# Designing a minibinder for a Xanthomonadales ATPase

The target is a protein annotated as an ATPase from a Xanthomonadales bacterium, and the sequence used here may be just one domain of it.

Target sequence: MKKYLNRLFGVFTLTPFLLVASPIQAEVTSVNASGFALAFEQTIDTSAEDIYTAMTEIGSWWHPDHSWEGKAENLYMDMRVGGCFCEKLANGGFAEHLHLAYAAPGKEIRLTGGLGPLQGMGMGGAMVWTITMAAEGQKISWTYTAHGHGTQDSMKGLAPIVDMVQKQAFDRLIRYIQTGAPDA

The binder is a 69-residue miniprotein with three helices.

Starting design: MKKLKKLTKEDVEEITRILSKKGISPEDIKDIIDFLQKQIELPSIIPGIIPLLAFVFGDPMKKILEKYQ

Structure prediction before any mutation:
């Protein structure tokens, strides 16, 4: 009974295609008349403490083109009860991009509100970053659920715009954690 | 006094170019253009839309849509 080795080689030869199978692309996960949801995740071989610290250093990885002043040094996390993801503006102005609602060091940061310009459209939401143990390190999960007054058609148009901004931010966070710099 | 109610072909082409440069898929580009077309058909564009587009896509997108206010 020597056929099992040849069969295993045939299966393992096809295994490379299974290994390159993309994870679920769950970027935009739902859209309806009340809002939309986004999700991103990736497993990296980095400690939960280092991932959490990097998340809080938002000015080091958030894309400055997705800010009011276009200056990374004006973006910061105020890590306290009642804190924020905030931006310093000219002439003593300010923007609260998101409100900091919950922080569990090494585990979760939860932010609420309408990120940036969504506030002017009367939208709110929740952004949740979690760090969980996985077989090959730590899984970073990033979700954003937006809600507001609109139609399914208006949310269909908004969702990919918001998704592009947050996908860039997620990819930049991963690069910042892994290399010390956010740019590709 | 602006009464434009339809995106011109020239503006659709330029919007498509801007969105494509950002890596947005053809399917999503279609949905975004349909969304923008519906916005300009309103008596006024919903507040916050143009700031959002400037925030995400920069001044070229803002200048295009300001023609339709």
């Amino acid at each position: 009974m020597k056929k099992y080795l040849n069969r295993l080689f045939g299966v393992f030869t096809l295994t490379p295609f299974l290994l390159v199978a993309s994870p679920i692309q769950a970027e935009v996960t739902s859209v309806n008349a009340s809002g939309f949801a986004l999700a991103f995740e990736q497993t990296i071989d980095t400690s939960a403490e280092d991932i959490y610290t990097a998340m809080t250093e938002i000015g080091s990885w958030w894309h400055p083109d997705h800010s009011w002043e276009g200056k990374a040094e004006n973006l910061y996390m105020d890590m306290r009860v009642g804190g924020c993801f905030c931006e310093k503006l000219a002439n003593g102005g300010f923007a609260e991009h998101l409100h900091l609602a919950y922080a569990a060091p090494g585990k979760e940061i939860r932010l609420t509100g309408g990120l940036g310009p969504l506030q002017g459209m009367g939208m709110g939401g929740a952004m949740v970053w979690t760090i969980t143990m996985a077989a090959e390190g730590q899984k970073i999960s990033w979700t954003y659920t937006a809600h507001g007054h609109g139609t399914q058609d208006s949310m269909k148009g908004l969702a990919p715009i918001v998704d592009m901004v947050q996908k860039q931010a997620f990819d930049r966070l991963i690069r910042y954690i892994q290399t010390g710099a956010p740019d590709a | 006094m602006k009464k434009l109610k339809k995106l011109t072909k020239e503006d659709v082409e330029e919007i498509t170019r801007i969105l494509s440069k950002k890596g947005i898929s053809p399917e999503d580009i279609k949905d975004i253009i349909d969304f923008l077309q519906k916005q300009i058909e309103l008596p006024s564009i919903i507040p916050g839309i143009i700031p959002l587009l400037a925030f995400v896509f920069g001044d070229p997108m803002k200048k295009i849509l300001e023609k339709y206010q």

The site includes a helical stretch of the target from D153 to V165, the nearby P117 and M121, and a loop from D65 to W68. Nothing here was measured: all structures and outcomes come from a prediction model. Each mutant is made from, and compared with, the best design so far, called the reference.

## 1. What does F35Y/F57H do?

In the binder's second helix, F35 lies against the target's S154, G157 and L158. In the third, F57 covers target I161 and M164. The mutant ranks about level with the start, which remains the reference.

The binder repositions. Y35 adds I161 to its contacts, while H57 moves to the target's loop and hydrogen bonds with the backbone of D65 and S67. Binder V56 loses I161 and V165, so the polar gains may be offset by lost hydrophobic packing.

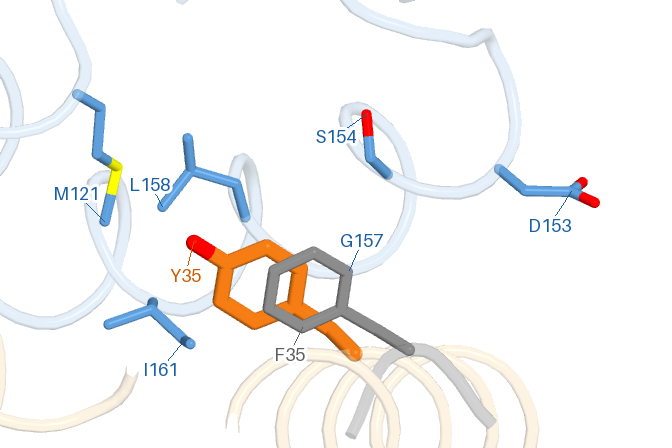
F35Y near target S154, G157, L158 and I161, with the old side chain gray, the new one orange and target residues blue. Throughout, dashed lines are the polar contacts of just the one model drawn; the discussion ignores those that don't recur across predictions.

## 2. How does F55S/F57V compare?

Both changes remove an aromatic ring: binder F55 rests on target H66, S67, W68, H97 and P117, and F57 on I161 and M164. Predicted affinity is essentially unchanged, and the reference stays.

S55 hydrogen bonds to H66, and V57 only grazes M164. The binder settles differently, bringing its F35 and L53 onto I161, which may compensate for the missing rings.

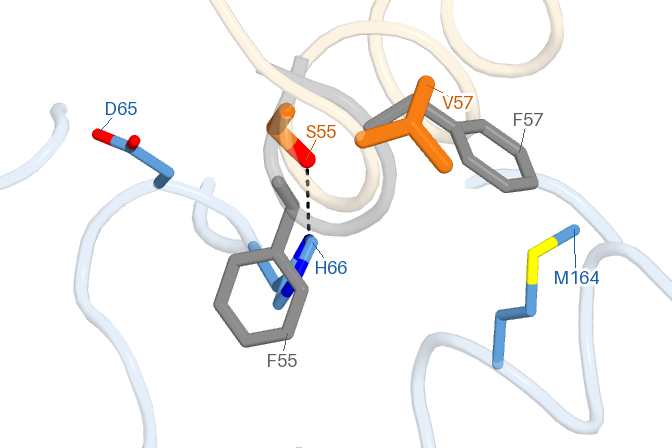
F55S/F57V near target D65, H66 and M164, with the old binder overlaid on the new pose.

## 3. What happens with K38A/F57Y?

Binder K38, in the second helix, brushes target D153, while F57 sits on I161 and M164. This mutant ranks lower and is dropped.

The model cannot place the binder with confidence, so there are no reliable contacts to explain the result or to separate the two changes.

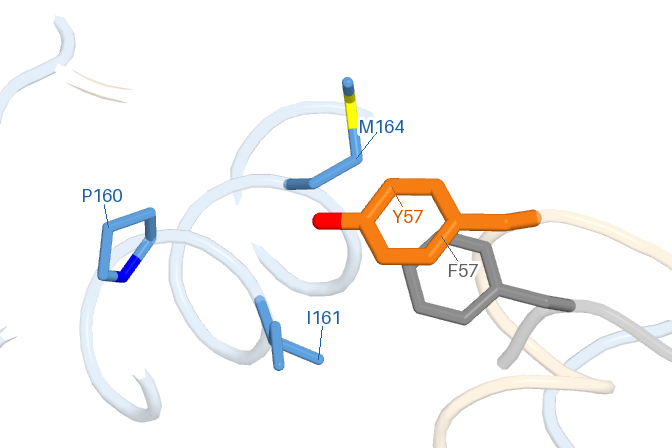
F57Y with target P160, I161 and M164.

## 4. What about F55M?

This change swaps the ring lying against the target's H66–W68, H97 and P117 for a flexible, nonpolar chain. The mutant is predicted to bind more tightly and becomes the reference.

M55 keeps those partners except H97, and binder F35 loses L158. Methionine may mold to the loop more easily, though the contacts alone don't explain the gain.

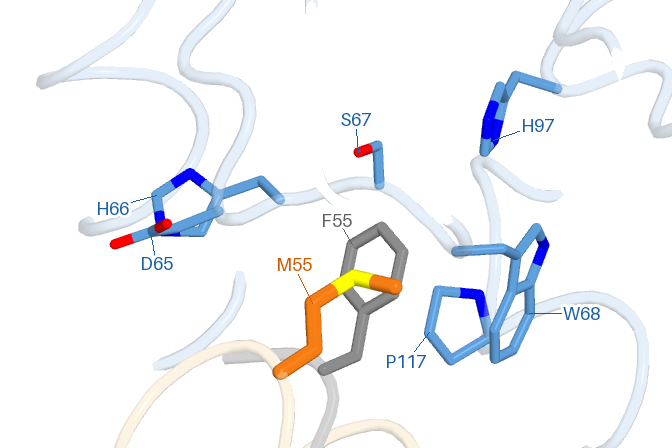
F55M beside target D65–W68, H97 and P117.

## 5. Does D28N make a difference?

Binder D28, in the second helix, leans on target P160. Replacing it with its neutral amide is predicted to be harmful, so D28 stays.

N28 still touches P160, and binder F35 regains L158, so packing offers no obvious cause. The negative charge may matter, perhaps by stabilizing the start of the binder's helix.

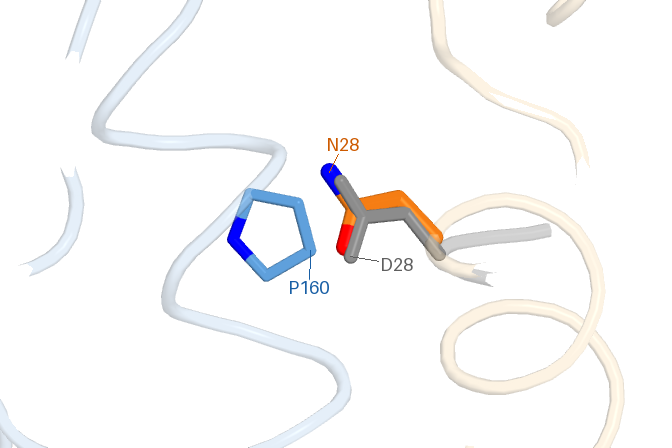
D28N next to target P160.

## 6. What is the effect of V56I?

V56, in the binder's third helix, nestles against target I161 and V165. With isoleucine there, predicted affinity falls, and the change is discarded.

I56 reaches the same residues, but binder L52 loses I161. The extra carbon may crowd a spot that valine already fills.

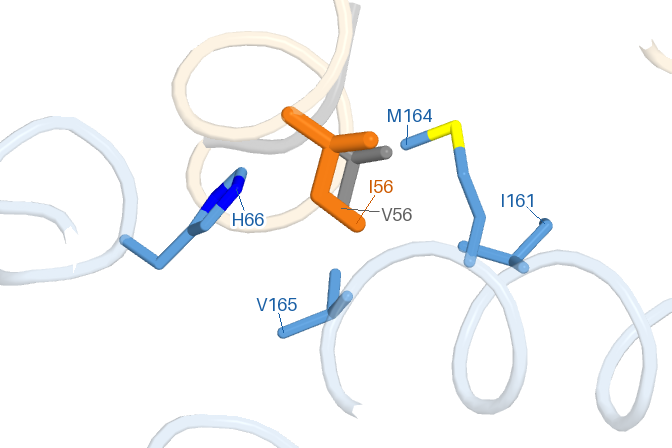
V56I among target H66, I161, M164 and V165.

## 7. Where does K22Y/M55N land?

K22, in the binder's first helix, lies along target M164, while M55 contacts H66–W68 and P117. The mutant ranks below the reference and is set aside.

Y22 keeps M164, but N55 only skims D65 and S67. The binder moves, with its P51 leaving W68 and its L52 and V56 leaving I161, although F35 and L53 arrive there. A weaker hold on the loop is a plausible cause, but K22Y may contribute.

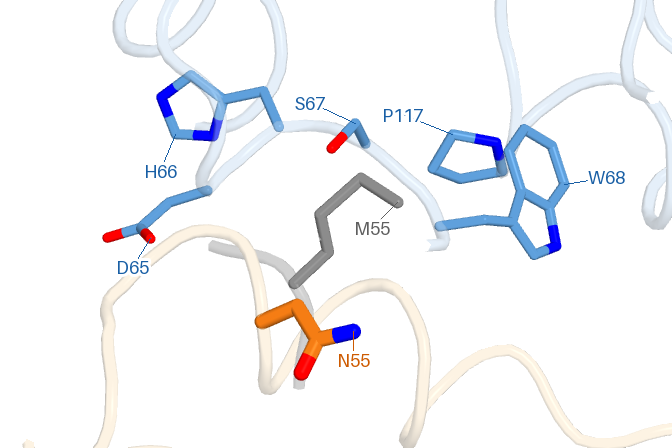
M55N beside target D65–W68 and P117.

## 8. How does I24V/V56M fare?

I24, in the loop after the binder's first helix, touches target M164, and V56 sits on I161 and V165. By the model, this mutant is far less likely to bind, and neither change is kept.

V24 holds on to M164, but M56 trades its old partners for H66 and M164. The binder is displaced, its I49 losing M121 and its P51 losing W68. As with V56I, a larger residue at 56 may not fit, though here it isn't tested alone.

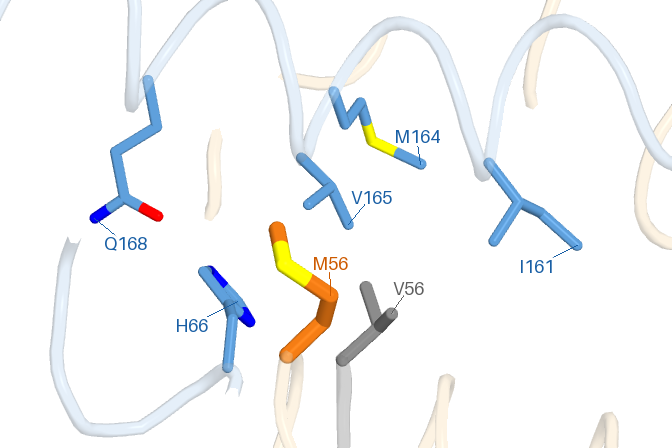
V56M among target H66, I161, M164, V165 and Q168.

## 9. What follows from P47A?

P47, in the loop before the binder's third helix, makes only glancing contact with target G120. Predicted affinity falls sharply, so the proline stays.

A47 has no lasting contact with the target, and binder P51 loses W68. Proline restricts the backbone, so its likely job is to shape the loop and position the residues that follow.

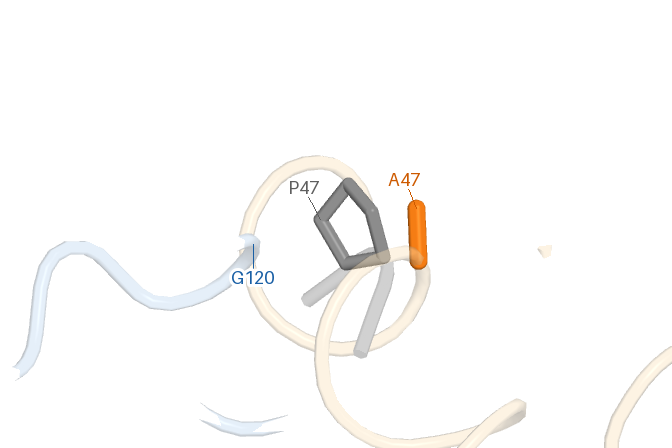
P47A near target G120.

## 10. What does K21E/I24L bring?

Binder K21, in the first helix, makes no consistent contact with the target, while I24 touches M164. The mutant ranks higher and takes over as the reference, with M55 retained.

E21 also stays clear of the target, and L24 still meets M164, so the contacts leave the gain unexplained. Leucine's shape or the charge reversal could be responsible.

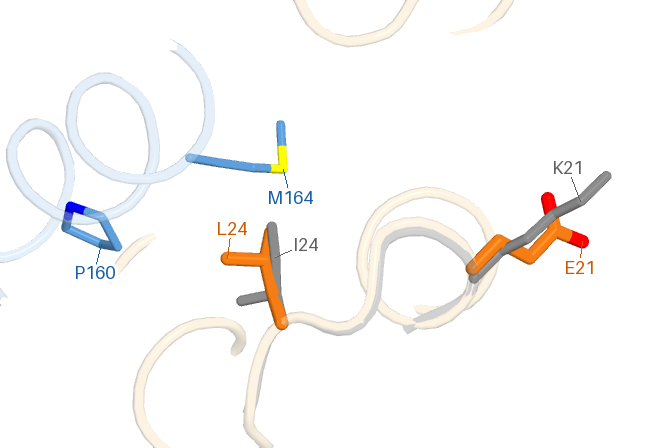
K21E/I24L with target P160 and M164.

## 11. How about P47H/M55Q?

In this reference, binder P47 forms a backbone hydrogen bond with target M121, and M55 rests on H66–W68 and P117. The mutant is predicted to bind much more weakly and is dropped.

H47 has no stable partner, Q55 exchanges broad packing for a hydrogen bond to the S67 backbone, and binder P51 again loses W68. Given the P47A result, removing the proline could account for much of this.

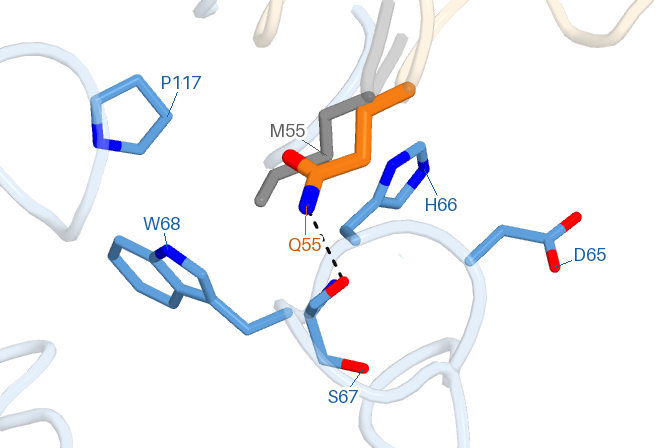
M55Q, from P47H/M55Q, beside target D65–W68 and P117.

## 12. What comes of F35R/M55Q?

Binder F35 now lies over target S154 and G157, and M55 against the loop and P117. This pair ranks far lower, leaving the reference in place.

R35 keeps the same neighbors, but Q55 makes only faint contact with the loop and P117. Binder L24, I49 and P51 lose M164, M121 and W68, respectively. Making two nonpolar positions polar may loosen the whole interface, though their separate effects are unknown.

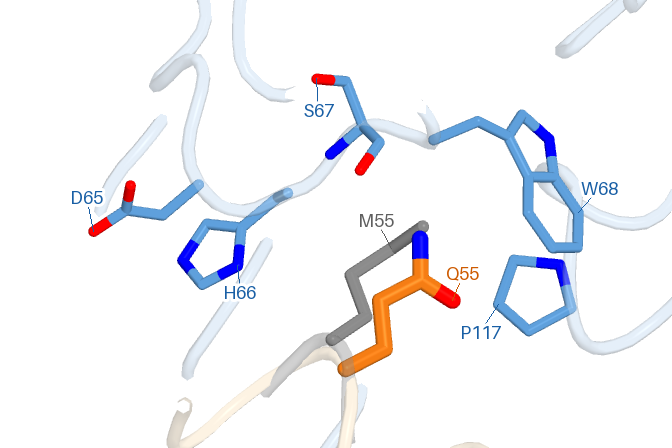
M55Q, from F35R/M55Q, beside target D65–W68 and P117.

## 13. What does K22H/M55F do?

Binder K22 contacts target M164, and M55, on H66–W68 and P117, reverts to its starting residue. Predicted affinity rises, making this the new reference.

H22 and F55 keep those partners. Elsewhere, binder L24 gains P160, F35 moves from G157 toward D153, and K38 forms a salt bridge with D153, while the I49–M121 and P51–W68 contacts go. Methionine outranked phenylalanine earlier, so either H22 drives the gain or the preference at 55 depends on the surrounding sequence.

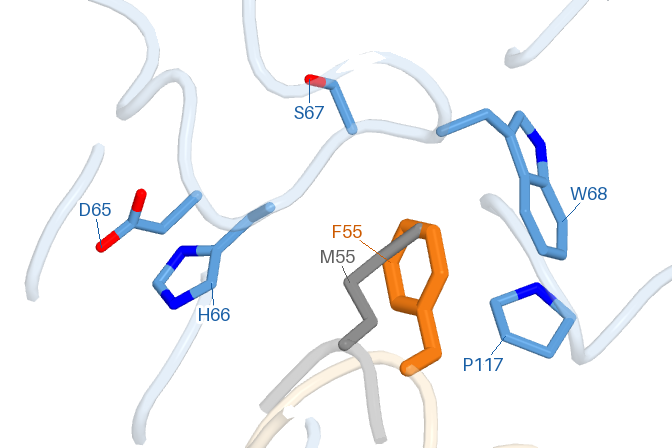
M55F beside target D65–W68 and P117.

## 14. How does L24S/V56I compare?

Binder L24 now spans target P160 and M164, and V56 contacts I161 and V165. The combination is predicted to be very harmful and is not carried forward.

S24 hardly reaches M164, and I56 keeps only V165. V56I already ranked lower alone, and stripping a hydrophobic side chain from 24 probably adds to the cost.

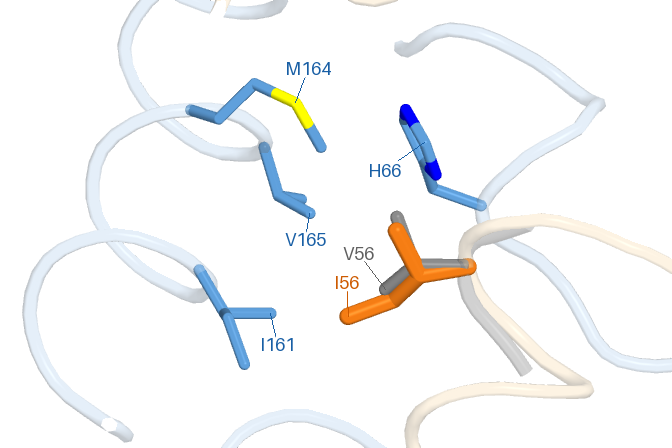
V56I among target H66, I161, M164 and V165.

## 15. What happens with K38I/I49M?

Binder K38 pairs with target D153, while I49, in the loop before the third helix, lies on G157, L158 and I161. The mutant is much less likely to bind, by the model, so the reference holds.

Uncharged I38 cannot form the salt bridge. M49 keeps its partners, but binder P47 loses M123 and L158, and L52 loses L158. The missing charge pair, disturbed loop packing or both could be the cause.

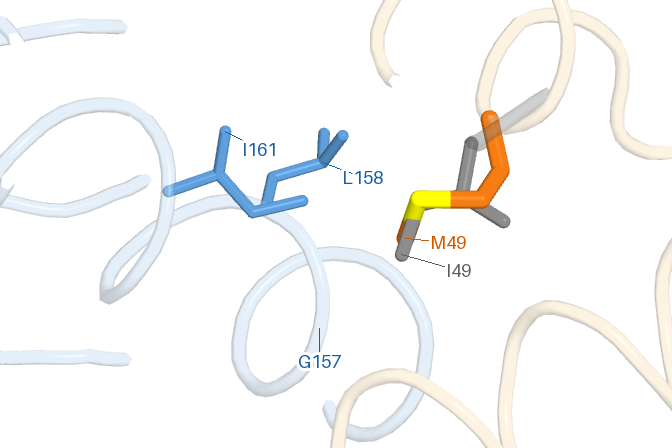
I49M against target G157, L158 and I161.

## 16. What about L52Q/F57V?

In the binder's third helix, L52 sits among target P117, L158 and I161, and F57 covers I161 and M164. Predicted affinity falls steeply, and both changes are discarded.

The binder shifts, leaving Q52 against H66, P117 and V165, with V57 scarcely meeting M164. F57V was tolerated alongside F55S, so suspicion falls on the polar glutamine entering a hydrophobic patch, although it isn't tested alone.

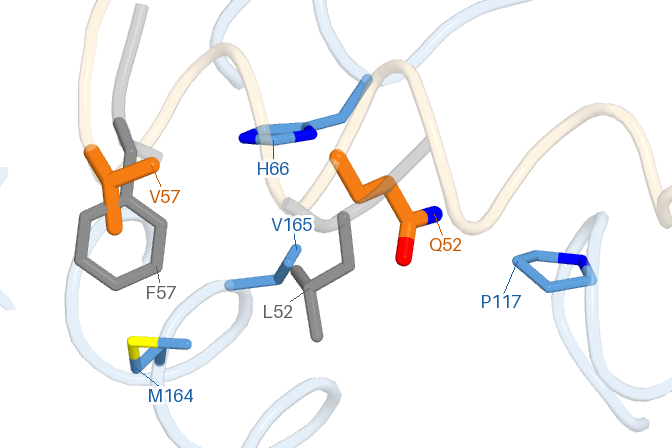
L52Q/F57V near target H66, P117, M164 and V165, with the old binder overlaid on the new pose.

## What this target wants

The best design is mutant 13, which differs from the start by K21E/K22H/I24L. It ranks far higher than the start, and its interface is predicted with confidence.

Final design: MKKLKKLTKEDVEEITRILSEHGLSPEDIKDIIDFLQKQIELPSIIPGIIPLLAFVFGDPMKKILEKYQ

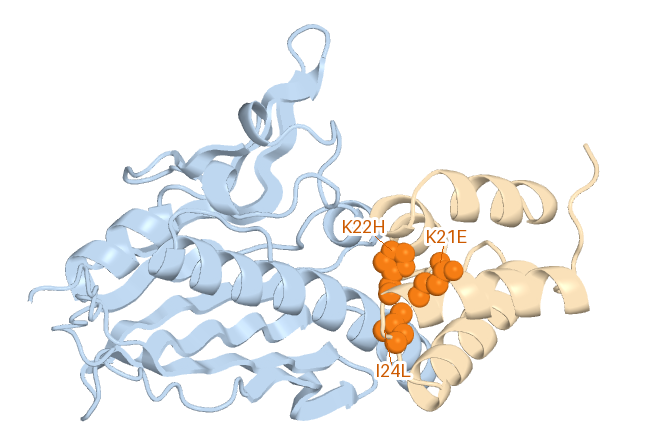
The final complex, with the target pale blue, the binder pale orange and side chains that differ from the start as orange spheres.

The predictions favor hydrophobic cover for the target's L158, P160, I161, M164 and V165, supplied by binder L24, I32, I49, L52, L53, V56 and F57. Fit matters too: valine is preferred at 56 over larger side chains. Proline is favored at binder position 47, probably to shape the loop that meets target M121 and M123.

Against the target's H66–W68 loop, both phenylalanine and methionine serve at binder position 55. Mutants with asparagine or glutamine there rank lower, though serine is tolerated in one shifted pose. Around the edge, the model favors keeping binder D28 by target P160, F35 by S154 and K38 paired with D153, with H22 on M164 and E21 off the interface.

The predictions argue against enlarging V56, replacing P47 or neutralizing D28. They also disfavor polar residues at 24 and 52, arginine at 35 and loss of the lysine at 38, though that evidence comes only from paired changes.